# Reading an antibody interface with ribosome hibernation promoting factor

The target, ribosome hibernation promoting factor from Betaproteobacteria: MNLKINSRHVEVTPGMREHLEAGFAKIRKHFDHVIDASAFLIVDKAKEKDLRQTAEITIHLKGKELFAQAHHSDLYHAMDAVVDKLERQVVKHKEKIQDHHHEKHLD

The starting antibody Fv: VH: QVQLQQSGGGLVQPGGSMKIFCAASGFTFSRFLMDWVRQSPEKGLEWVAEIKNKVQKYETYYAESVKGRFTITRDDSKSRMSLQMNSLRAEDTGIYYCSGFHNFDDYWGQGTTVTVSS VL: DIQLTQTPLSLPVSLGDQASISCRSSQSLLDNPEDANLHWYLQKPGQSPKLLIYKTTDLQSGVPDRFSGSGSGTDFTLKISSVEAEDLGVYFCSQTSGLLTFGGGTKLEIK

Predicted structure:
Amino acid sequence: MNLKINSRHVEVTPGMREHLEAGFAKIRKHFDHVIDASAFLIVDKAKEKDLRQTAEITIHLKGKELFAQAHHSDLYHAMDAVVDKLERQVVKHKEKIQDHHHEKHLD
Amino acid sequence: QVQLQQSGGGLVQPGGSMKIFCAASGFTFSRFLMDWVRQSPEKGLEWVAEIKNKVQKYETYYAESVKGRFTITRDDSKSRMSLQMNSLRAEDTGIYYCSGFHNFDDYWGQGTTVTVSS
Amino acid sequence: DIQLTQTPLSLPVSLGDQASISCRSSQSLLDNPEDANLHWYLQKPGQSPKLLIYKTTDLQSGVPDRFSGSGSGTDFTLKISSVEAEDLGVYFCSQTSGLLTFGGGTKLEIK
């Protein structure tokens, strides 16, 4: 299952793709079944001093959506922040499930 | 079903003001970047303004031709966007479309006509 | 701003013909060569524009595979392998590498 990546006001480089895919791989290890996942990258093109880079990741599981977004002056830091937020959500979701049954975690 | 429903528009004299609206339904409006795009026989499709989502602090951007005269705003709690147009000129005449973009979703309203004429 | 120039302005065809529309940008759309944010829209009479192709080659959901896109850098092409009546209208290229801009349009019409 592949991470679909789209963007606005920024071109997605191979380095950006690899970085997002590595982050998604860390998150994906915690799921038995992922329906789909996508990433969305946005850059502010204002002439102001601060360019703000935004990253989003959406993961659809059966009956549930996990979603995080973050921005930073550096796009790679925004990507890392989104991955960190999603990892926290995944840990909470996994702990909730483990409290009620025993399940193998499959990727 | 997904819909961007536009309202407002009509005839206005040069130098006048007008506000046009775009109401969203059927999708998570607060995630979307929202734009106004106008169309005229002279210039074709012309981008007018964009307003970012909450994560990007609702930053606004304007085409040079409208900067200082037009104000784009949004209200995520009502799933609504608007464009305030002041100091209108004949060259602002056209069909105004609201447009929303997020991820792989690209939605357009039906258009509303603004005519600036004496 | 990135300017987009479309050719031709009008493209008369017979149904079943192949059609080809060009879009040239004033600046290269990629600092690297993988995915240009160059898109194609169709506007039918009395309707708003509808996205057909995004990121140069990718078909929007529900768009038939007789449509294809290609190009890189400054030169981009939309092709229709066999024109059908529902394909008639005005085609616009657009780009979102910088601030959104549109080409001048190409009217696809019956001879």
């Amino acid at each position: 299952m592949n991470l679909k990546i789209n963007s606005r006001h920024v071109e997605v480089t191979p380095g950006m793709r690899e970085h997002l895919e590595a982050g998604f791989a860390k998150i994906r290890k915690h799921f038995d079944h992922v329906i789909d996942a996508s990433a969305f990258l946005i850059v502010d093109k204002a002439k102001e001093k601060d360019l703000r880079q935004t990253a989003e990741i959406t993961i659809h599981l059966k009956g549930k959506e996990l979603f995080a977004q973050a921005h930073h002056s550096d796009l790679y830091h925004a990507m890392d922040a989104v991955v960190d937020k999603l990892e926290r959500q995944v840990v909470k979701h996994k702990e909730k499930i483990q409290d009620h049954h025993h399940e193998k975690h499959l990727d | 079903q997904v819909q961007l429903q536009q309202s407002g528009g009509g005839l206005v004299q040069p130098g006048g003001s007008m506000k046009i609206f775009c109401a969203a339904s059927g999708f998570t409006f607060s995630r979307f970047l929202m734009d106004w795009v106008r169309q005229s026989p002279e210039k074709g499709l012309e981008w007018v303004a964009e307003i970012k989502n909450k994560v990007q602090k609702y930053e606004t951007y304007y085409a040079e031709s409208v900067k200082g005269r037009f104000t784009i705003t949004r209200d995520d709690s009502k799933s609504r966007m608007s464009l305030q147009m002041n100091s209108l000129r004949a060259e602002d005449t056209g069909i105004y479309y609201c447009s929303g973009f997020h991820n792989f979703d690209d939605y357009w309203g039906q258009g509303t006509t603004v005519t600036v004429s004496s | 701003d990135i300017q987009l120039t479309q050719t031709p302005l009008s493209l008369p065809v017979s149904l079943g013909d192949q059609a080809s529309i060009s879009c040239r940008s004033s600046q290269s759309l990629l600092d690297n060569p993988e995915d240009a944010n160059l898109h194609w829209y169709l506007q039918k009479p009395g309707q708003s524009p509808k996205l057909l192709i995004y990121k140069t080659t990718d078909l929007q959901s529900g768009v038939p595979d007789r449509f294809s896109g290609s190009g890189s850098g400054t030169d981009f092409t939309l092709k229709i392998s066999s024109v059908e009546a529902e394909d008639l209208g005005v085609y616009f290229c657009s780009q979102t590498s910088g601030l959104l801009t549109f080409g001048g349009g190409t009217k696809l019409e019956i001879k």

The site spans the target's N-terminal strand and loop (Lys4 to Val12), helical Arg17, and the neighboring sheet around Phe40 and Glu56. Numbering runs sequentially along each chain, not by an antibody scheme. All structures and binding changes here are computed, not measured. Each mutant is compared with the template, the best design so far.

## 1. Heavy-chain F101D + F104Q

Phe101 packs against target Arg8 and Phe40, and Phe104 against target Lys4, Ile5 and Asn6. What happens when both turn polar?

Predicted affinity decreases, and no reliable pose emerges. Losing both rings probably removes useful packing.

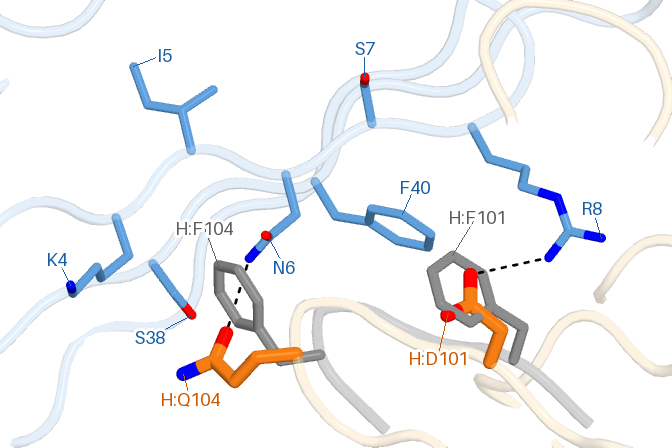
Heavy-chain F101D + F104Q near target Asn6, Arg8 and Phe40, with old side chains gray, new ones orange and target residues blue. The close-ups each come from a single predicted structure, whose polar contacts are dashed; some don't hold up in repeat predictions, and the text doesn't count them.

## 2. Heavy-chain L33N, light-chain L30I + N37M

Leu33 rests on target Arg8 and Ile42, and Leu30 on target Glu11. Asn37 hydrogen-bonds to target Ser7, Val10 and Glu11. How does this mutant fare?

It is predicted to be severely damaging, leaving the binding geometry uncertain. Methionine cannot reproduce asparagine's side-chain hydrogen bonds, one plausible cause.

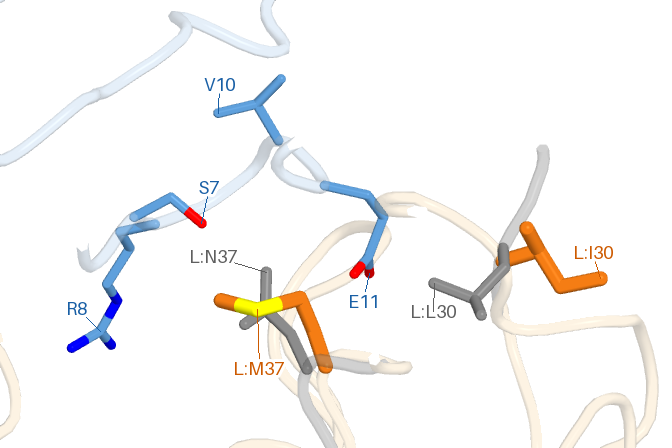
Light-chain N37M + L30I, overlaid on the template's pose, beside target Ser7, Val10 and Glu11.

## 3. Heavy-chain F101W, light-chain D35H + L99K

Phe101 contacts target Arg8 and Phe40, Asp35 forms a salt bridge with target Arg17, and Leu99 grazes target His9. What do these replacements bring?

The mutant comes out behind in the prediction, without a dependable pose. Tryptophan may be too bulky, and histidine gives up the charge that complements Arg17.

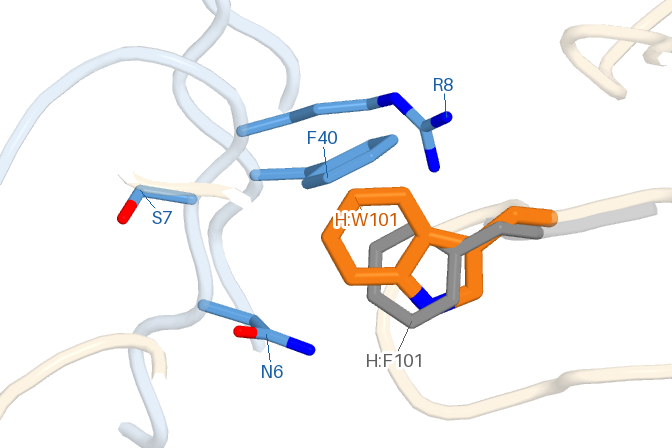
Heavy-chain F101W near target Arg8 and Phe40.

## 4. Heavy-chain F101Y, light-chain L29V

Phe101, against target Arg8 and Phe40, gains a hydroxyl, while Leu29, which brushes target Glu11, shrinks. Does predicted affinity move?

It decreases, and the pose is again unresolved. Position 101 may have little spare room, though valine could share the blame.

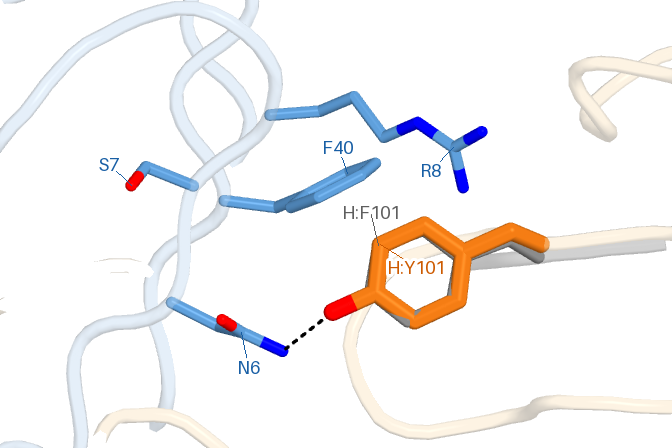
Heavy-chain F101Y near target Arg8 and Phe40.

## 5. Heavy-chain E59Y + F104W, light-chain T96Y

Glu59 pairs with target Arg52, and Phe104 covers target Lys4 to Asn6. Thr96 packs against target Arg8 and shares a backbone hydrogen bond with His9. What is the effect of larger aromatics here?

The combination is predicted to be highly deleterious, and cannot be placed with confidence. Crowding and the loss of a salt bridge are both possible reasons.

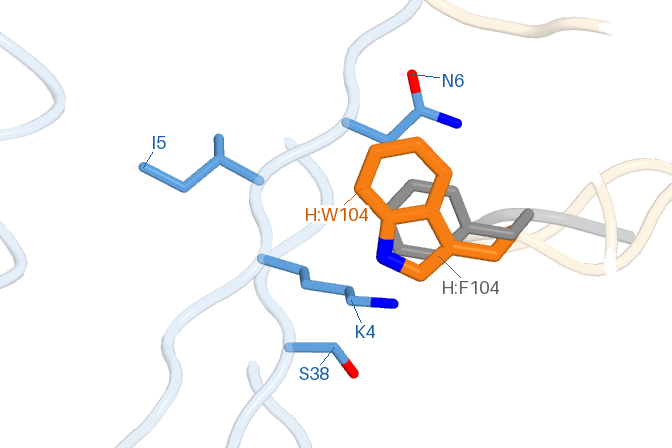
Heavy-chain F104W beside target Lys4, Ile5 and Asn6.

## 6. Heavy-chain K52L + N103H, light-chain L30S

Lys52 skims target His9, Ile42 and Val43, Asn103 hydrogen-bonds to target Asn6 and Ser38, and Leu30 leans on target Glu11. Where does this mutant land?

It comes out ahead in the prediction and becomes the template. His103 keeps both bonds, adds one to target Glu56, and packs along target Ser38, Ala39 and Phe40. Ser30 bonds to target Glu11 through its backbone, while Leu52 makes no lasting contact. A ring that both packs and hydrogen-bonds seems to suit this sheet, but no mutation is isolated.

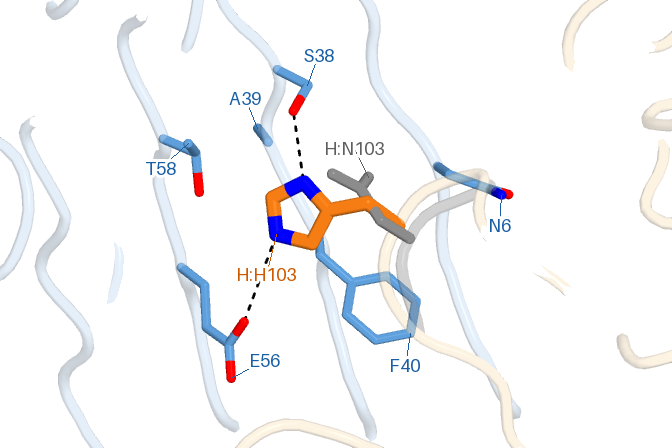
Heavy-chain N103H among target Asn6, Ser38, Phe40 and Glu56.

## 7. Heavy-chain Q56N + H103N, light-chain S97N

Gln56 contacts target Ile42 and Thr54, His103 links target Asn6, Ser38 and Glu56, and Ser97 bonds to target Val10 and Glu11. How does asparagine do at all three?

Predicted affinity decreases. Asn56 keeps a hydrogen bond to Thr54 but loses its packing, Asn103 no longer reaches Glu56, and Asn97 drops the bond to Glu11. The thinner network probably accounts for the decline.

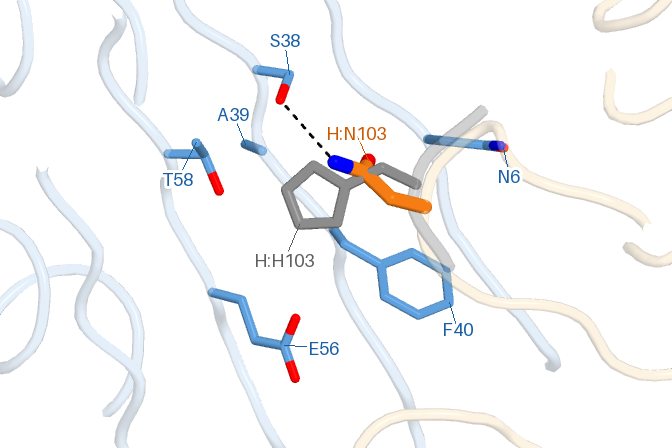
Heavy-chain H103N among target Asn6, Ser38, Phe40 and Glu56.

## 8. Heavy-chain F101L, light-chain L29F + S97T

Phe101 lies on target Arg8 and Phe40. Leu29 hardly reaches target Glu11, while Ser97 bonds to it and to target Val10. What follows from these swaps?

They are predicted to be beneficial and are carried forward. Leu101 retains Phe40 but releases Arg8, Phe29 packs against Glu11, and Thr97 keeps the Glu11 bond but not the Val10 one. Heavy-chain His103 also reaches target Ile57, so a smaller nonpolar residue at 101 may let the loop settle closer.

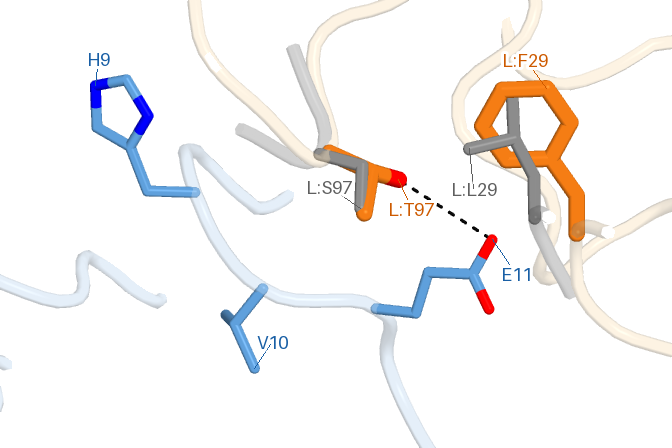
Light-chain S97T + L29F beside target His9, Val10 and Glu11.

## 9. Heavy-chain K57E + H102S

Lys57 sits near the like-charged target Arg52, while His102 packs against target Phe40 and bonds to Glu56. How does the pair of mutations compare?

It is predicted to be neutral, so the template stays. Glu57 forms a salt bridge with Arg52, but Ser102 scarcely reaches either former partner. Gain and loss may cancel.

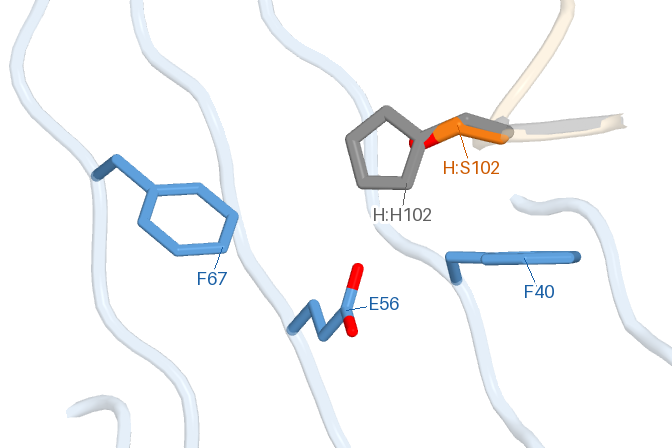
Heavy-chain H102S near target Phe40 and Glu56.

## 10. Heavy-chain L33D + H103F, light-chain N37W

Leu33 packs against target Arg8, Phe40 and Ile42. His103 bonds to target Asn6, Ser38 and Glu56, and Asn37 to target Ser7 and Val10. What does the prediction say?

Predicted affinity decreases sharply, with no trustworthy pose. Aspartate puts charge into a largely nonpolar contact, and the new rings probably cannot replace the lost hydrogen bonds.

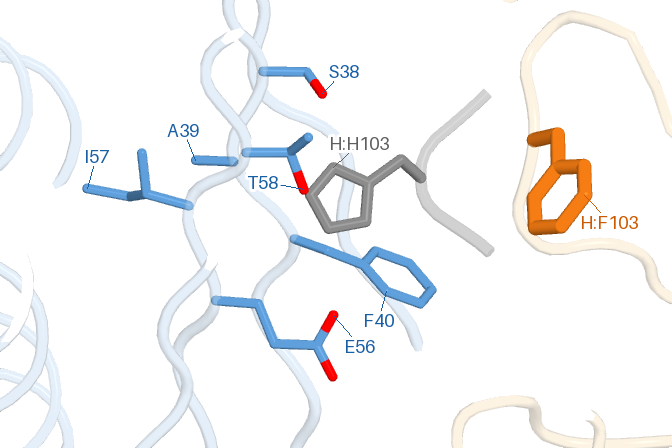
Heavy-chain H103F, overlaid on the template's pose, near target Ser38, Phe40 and Glu56.

## 11. Heavy-chain E59N + F104H, light-chain F29N

Glu59 pairs with target Arg52 but lies near the acidic target Asp44. Phe104 covers target Lys4 to Asn6 and Ser38, and Phe29 touches target Glu11. How do these polar replacements fare?

They are predicted to be tolerated, without displacing the template. Asn59 trades the salt bridge for a hydrogen bond to Asp44, while His104 and Asn29 keep only faint contact. Relieved repulsion and a new salt bridge from light-chain Asp58 to target Lys4 may compensate.

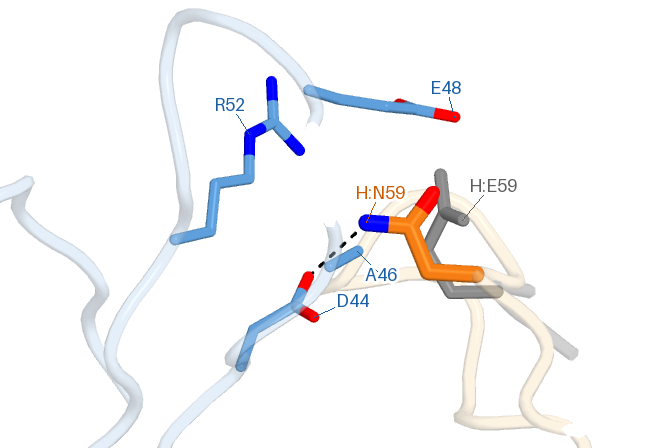
Heavy-chain E59N near target Asp44, Ala46 and Arg52.

## 12. Heavy-chain R31L + K57W, light-chain D35F

Arg31 and Asp35 form salt bridges with target Glu65 and Arg17, respectively, and Lys57 lies near target Arg52. What happens when hydrophobic residues replace these charges?

The mutant comes out behind in the prediction. Leu31 packs against target Phe67, Trp57 against target His71, and Phe35 along target Val12 to Pro14 and Arg17. The added packing apparently fails to repay the lost salt bridges.

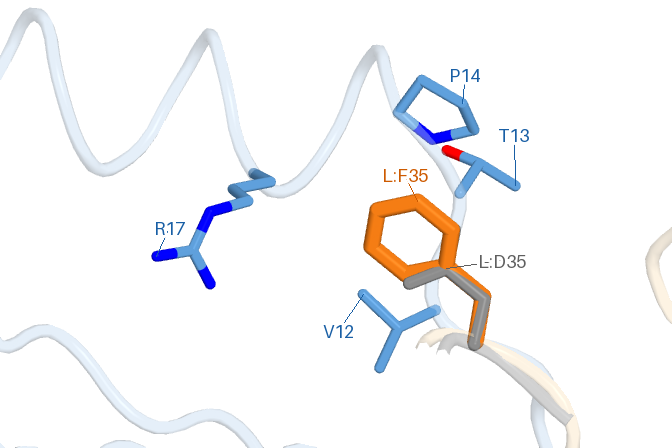
Light-chain D35F beside target Val12, Pro14 and Arg17.

## 13. Heavy-chain L101F, light-chain T97S

Leu101 touches target Phe40, and Thr97 bonds to target Glu11. What does restoring the starting residues do?

Predicted affinity decreases. Phe101 regains target Arg8 and Ser97 its backbone bond with target Val10, but heavy-chain His103 loses packing against target Glu56 and Ile57. Light-chain Phe29 is still present, so Leu101, Thr97 or both evidently contribute to mutant 8's predicted gain.

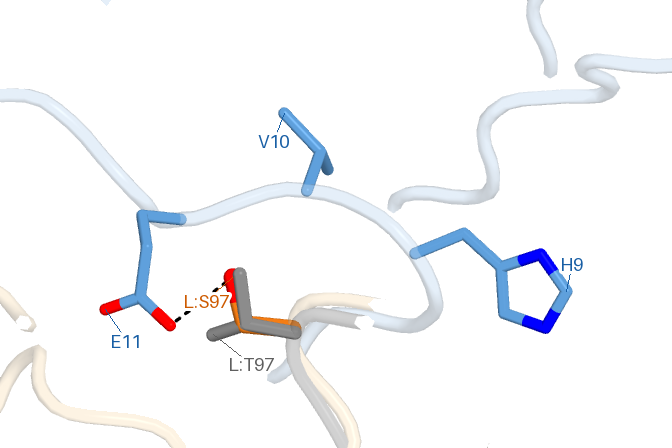
Light-chain T97S beside target His9, Val10 and Glu11.

## 14. Heavy-chain E50K + L52R, light-chain D35E

Glu50 pairs with target Arg8 and bonds to His9, Leu52 grazes target Asp44, and Asp35 pairs with target Arg17. How is this set received?

It is predicted to be very damaging, and no convincing pose forms. Lysine at 50 would repel Arg8, the likeliest cause, although the other mutations may contribute.

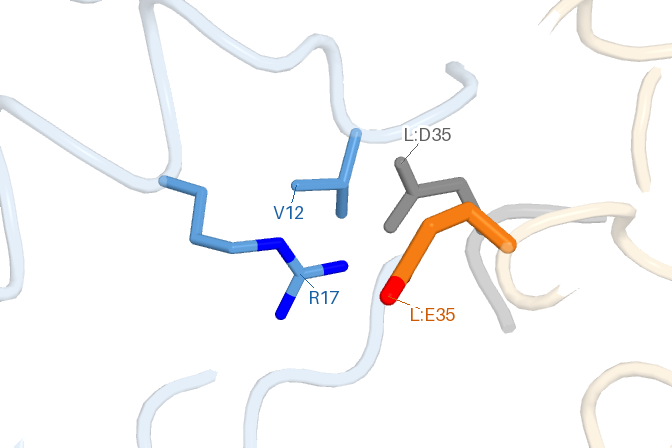
Light-chain D35E, overlaid on the template's pose, near target Val12 and Arg17.

## 15. Heavy-chain L101Q, light-chain N37D + K55R

Leu101 packs against target Phe40, Asn37 bonds to target Ser7 and the Val10 backbone, and Lys55 to the target Ile5 backbone. Which way does this mutant go?

It is predicted to be deleterious. Gln101 adds a bond to target Arg8, but Asp37, lacking an amide donor, loses Val10. Arg55 gives up the Ile5 bond, packs against target Asn6 and Val12, and nears the like-charged target Arg17. These costs probably outweigh the new contacts.

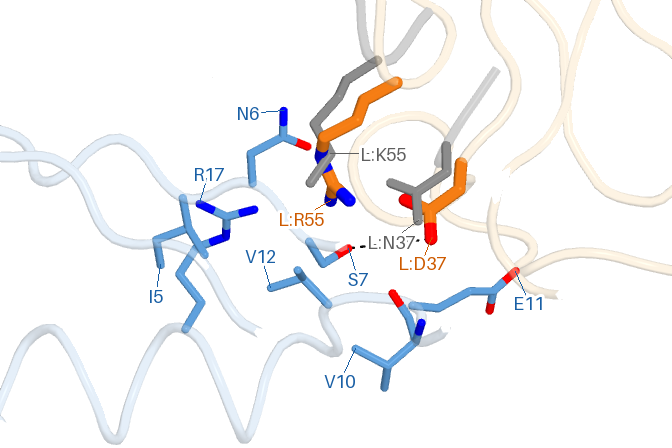
Light-chain K55R + N37D near target Ile5, Ser7, Val10 and Arg17.

## 16. Heavy-chain N53T + D106E

Asn53 just brushes target Glu56, and Asp106 has no persistent target contact. What comes of changing them?

The pair is predicted to be advantageous and is kept. Neither new residue steadily touches the target, and heavy-chain Leu33 loses target Ile42, so the contacts do not explain the result.

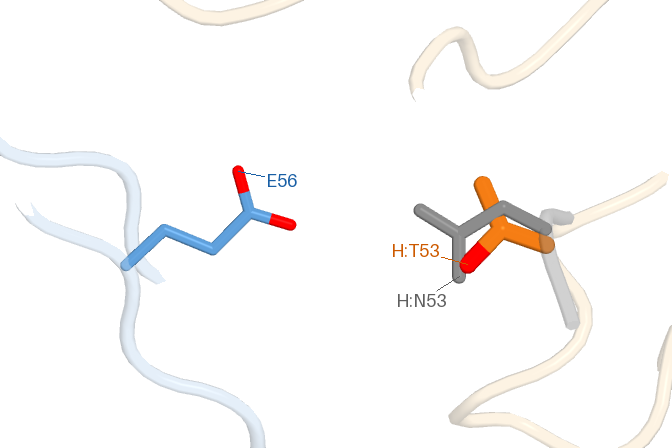
Heavy-chain N53T near target Glu56.

## What this target wants from a binder

Mutant 16 is the best design overall, far ahead of the start in the prediction and with a confidently modelled interface. It carries heavy-chain K52L + N53T + F101L + N103H + D106E and light-chain L29F + L30S + S97T.

Its sequence: VH: QVQLQQSGGGLVQPGGSMKIFCAASGFTFSRFLMDWVRQSPEKGLEWVAEILTKVQKYETYYAESVKGRFTITRDDSKSRMSLQMNSLRAEDTGIYYCSGLHHFDEYWGQGTTVTVSS VL: DIQLTQTPLSLPVSLGDQASISCRSSQSFSDNPEDANLHWYLQKPGQSPKLLIYKTTDLQSGVPDRFSGSGSGTDFTLKISSVEAEDLGVYFCSQTTGLLTFGGGTKLEIK

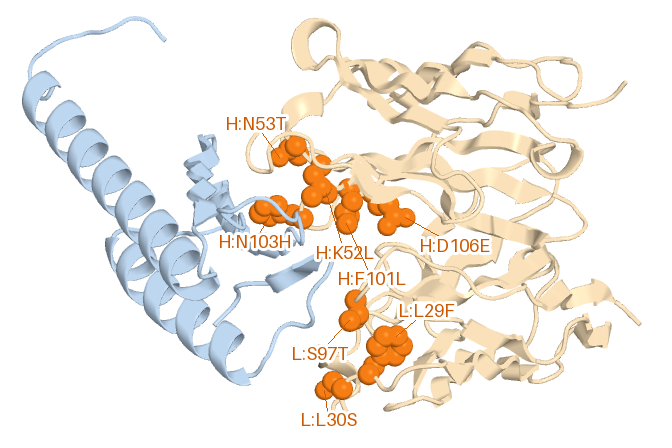
The final complex, with the target pale blue, the binder pale orange and side chains that differ from the start as orange spheres.

The predictions favor complementary charges: heavy-chain Asp35 and Glu50 at target Arg8, light-chain Asp35 at target Arg17, and heavy-chain Arg31 at target Glu65. On the sheet, they favor leucines at heavy-chain 33 and 101 against target Phe40, and histidine at heavy-chain 103 to combine packing with bonds to target Ser38 and Glu56. The target's N-terminal strand and loop suit compact hydrogen-bonding residues, notably light-chain Asn37 and Thr97. Heavy-chain 57, 59, 102 and 104 appear more negotiable.

The predictions disfavor larger rings at heavy-chain 101, polar residues at heavy-chain 33, replacing light-chain Asn37, positive charge facing target Arg8, and trading salt bridges for hydrophobic bulk. Because every mutant combines mutations, each single-position preference remains an inference.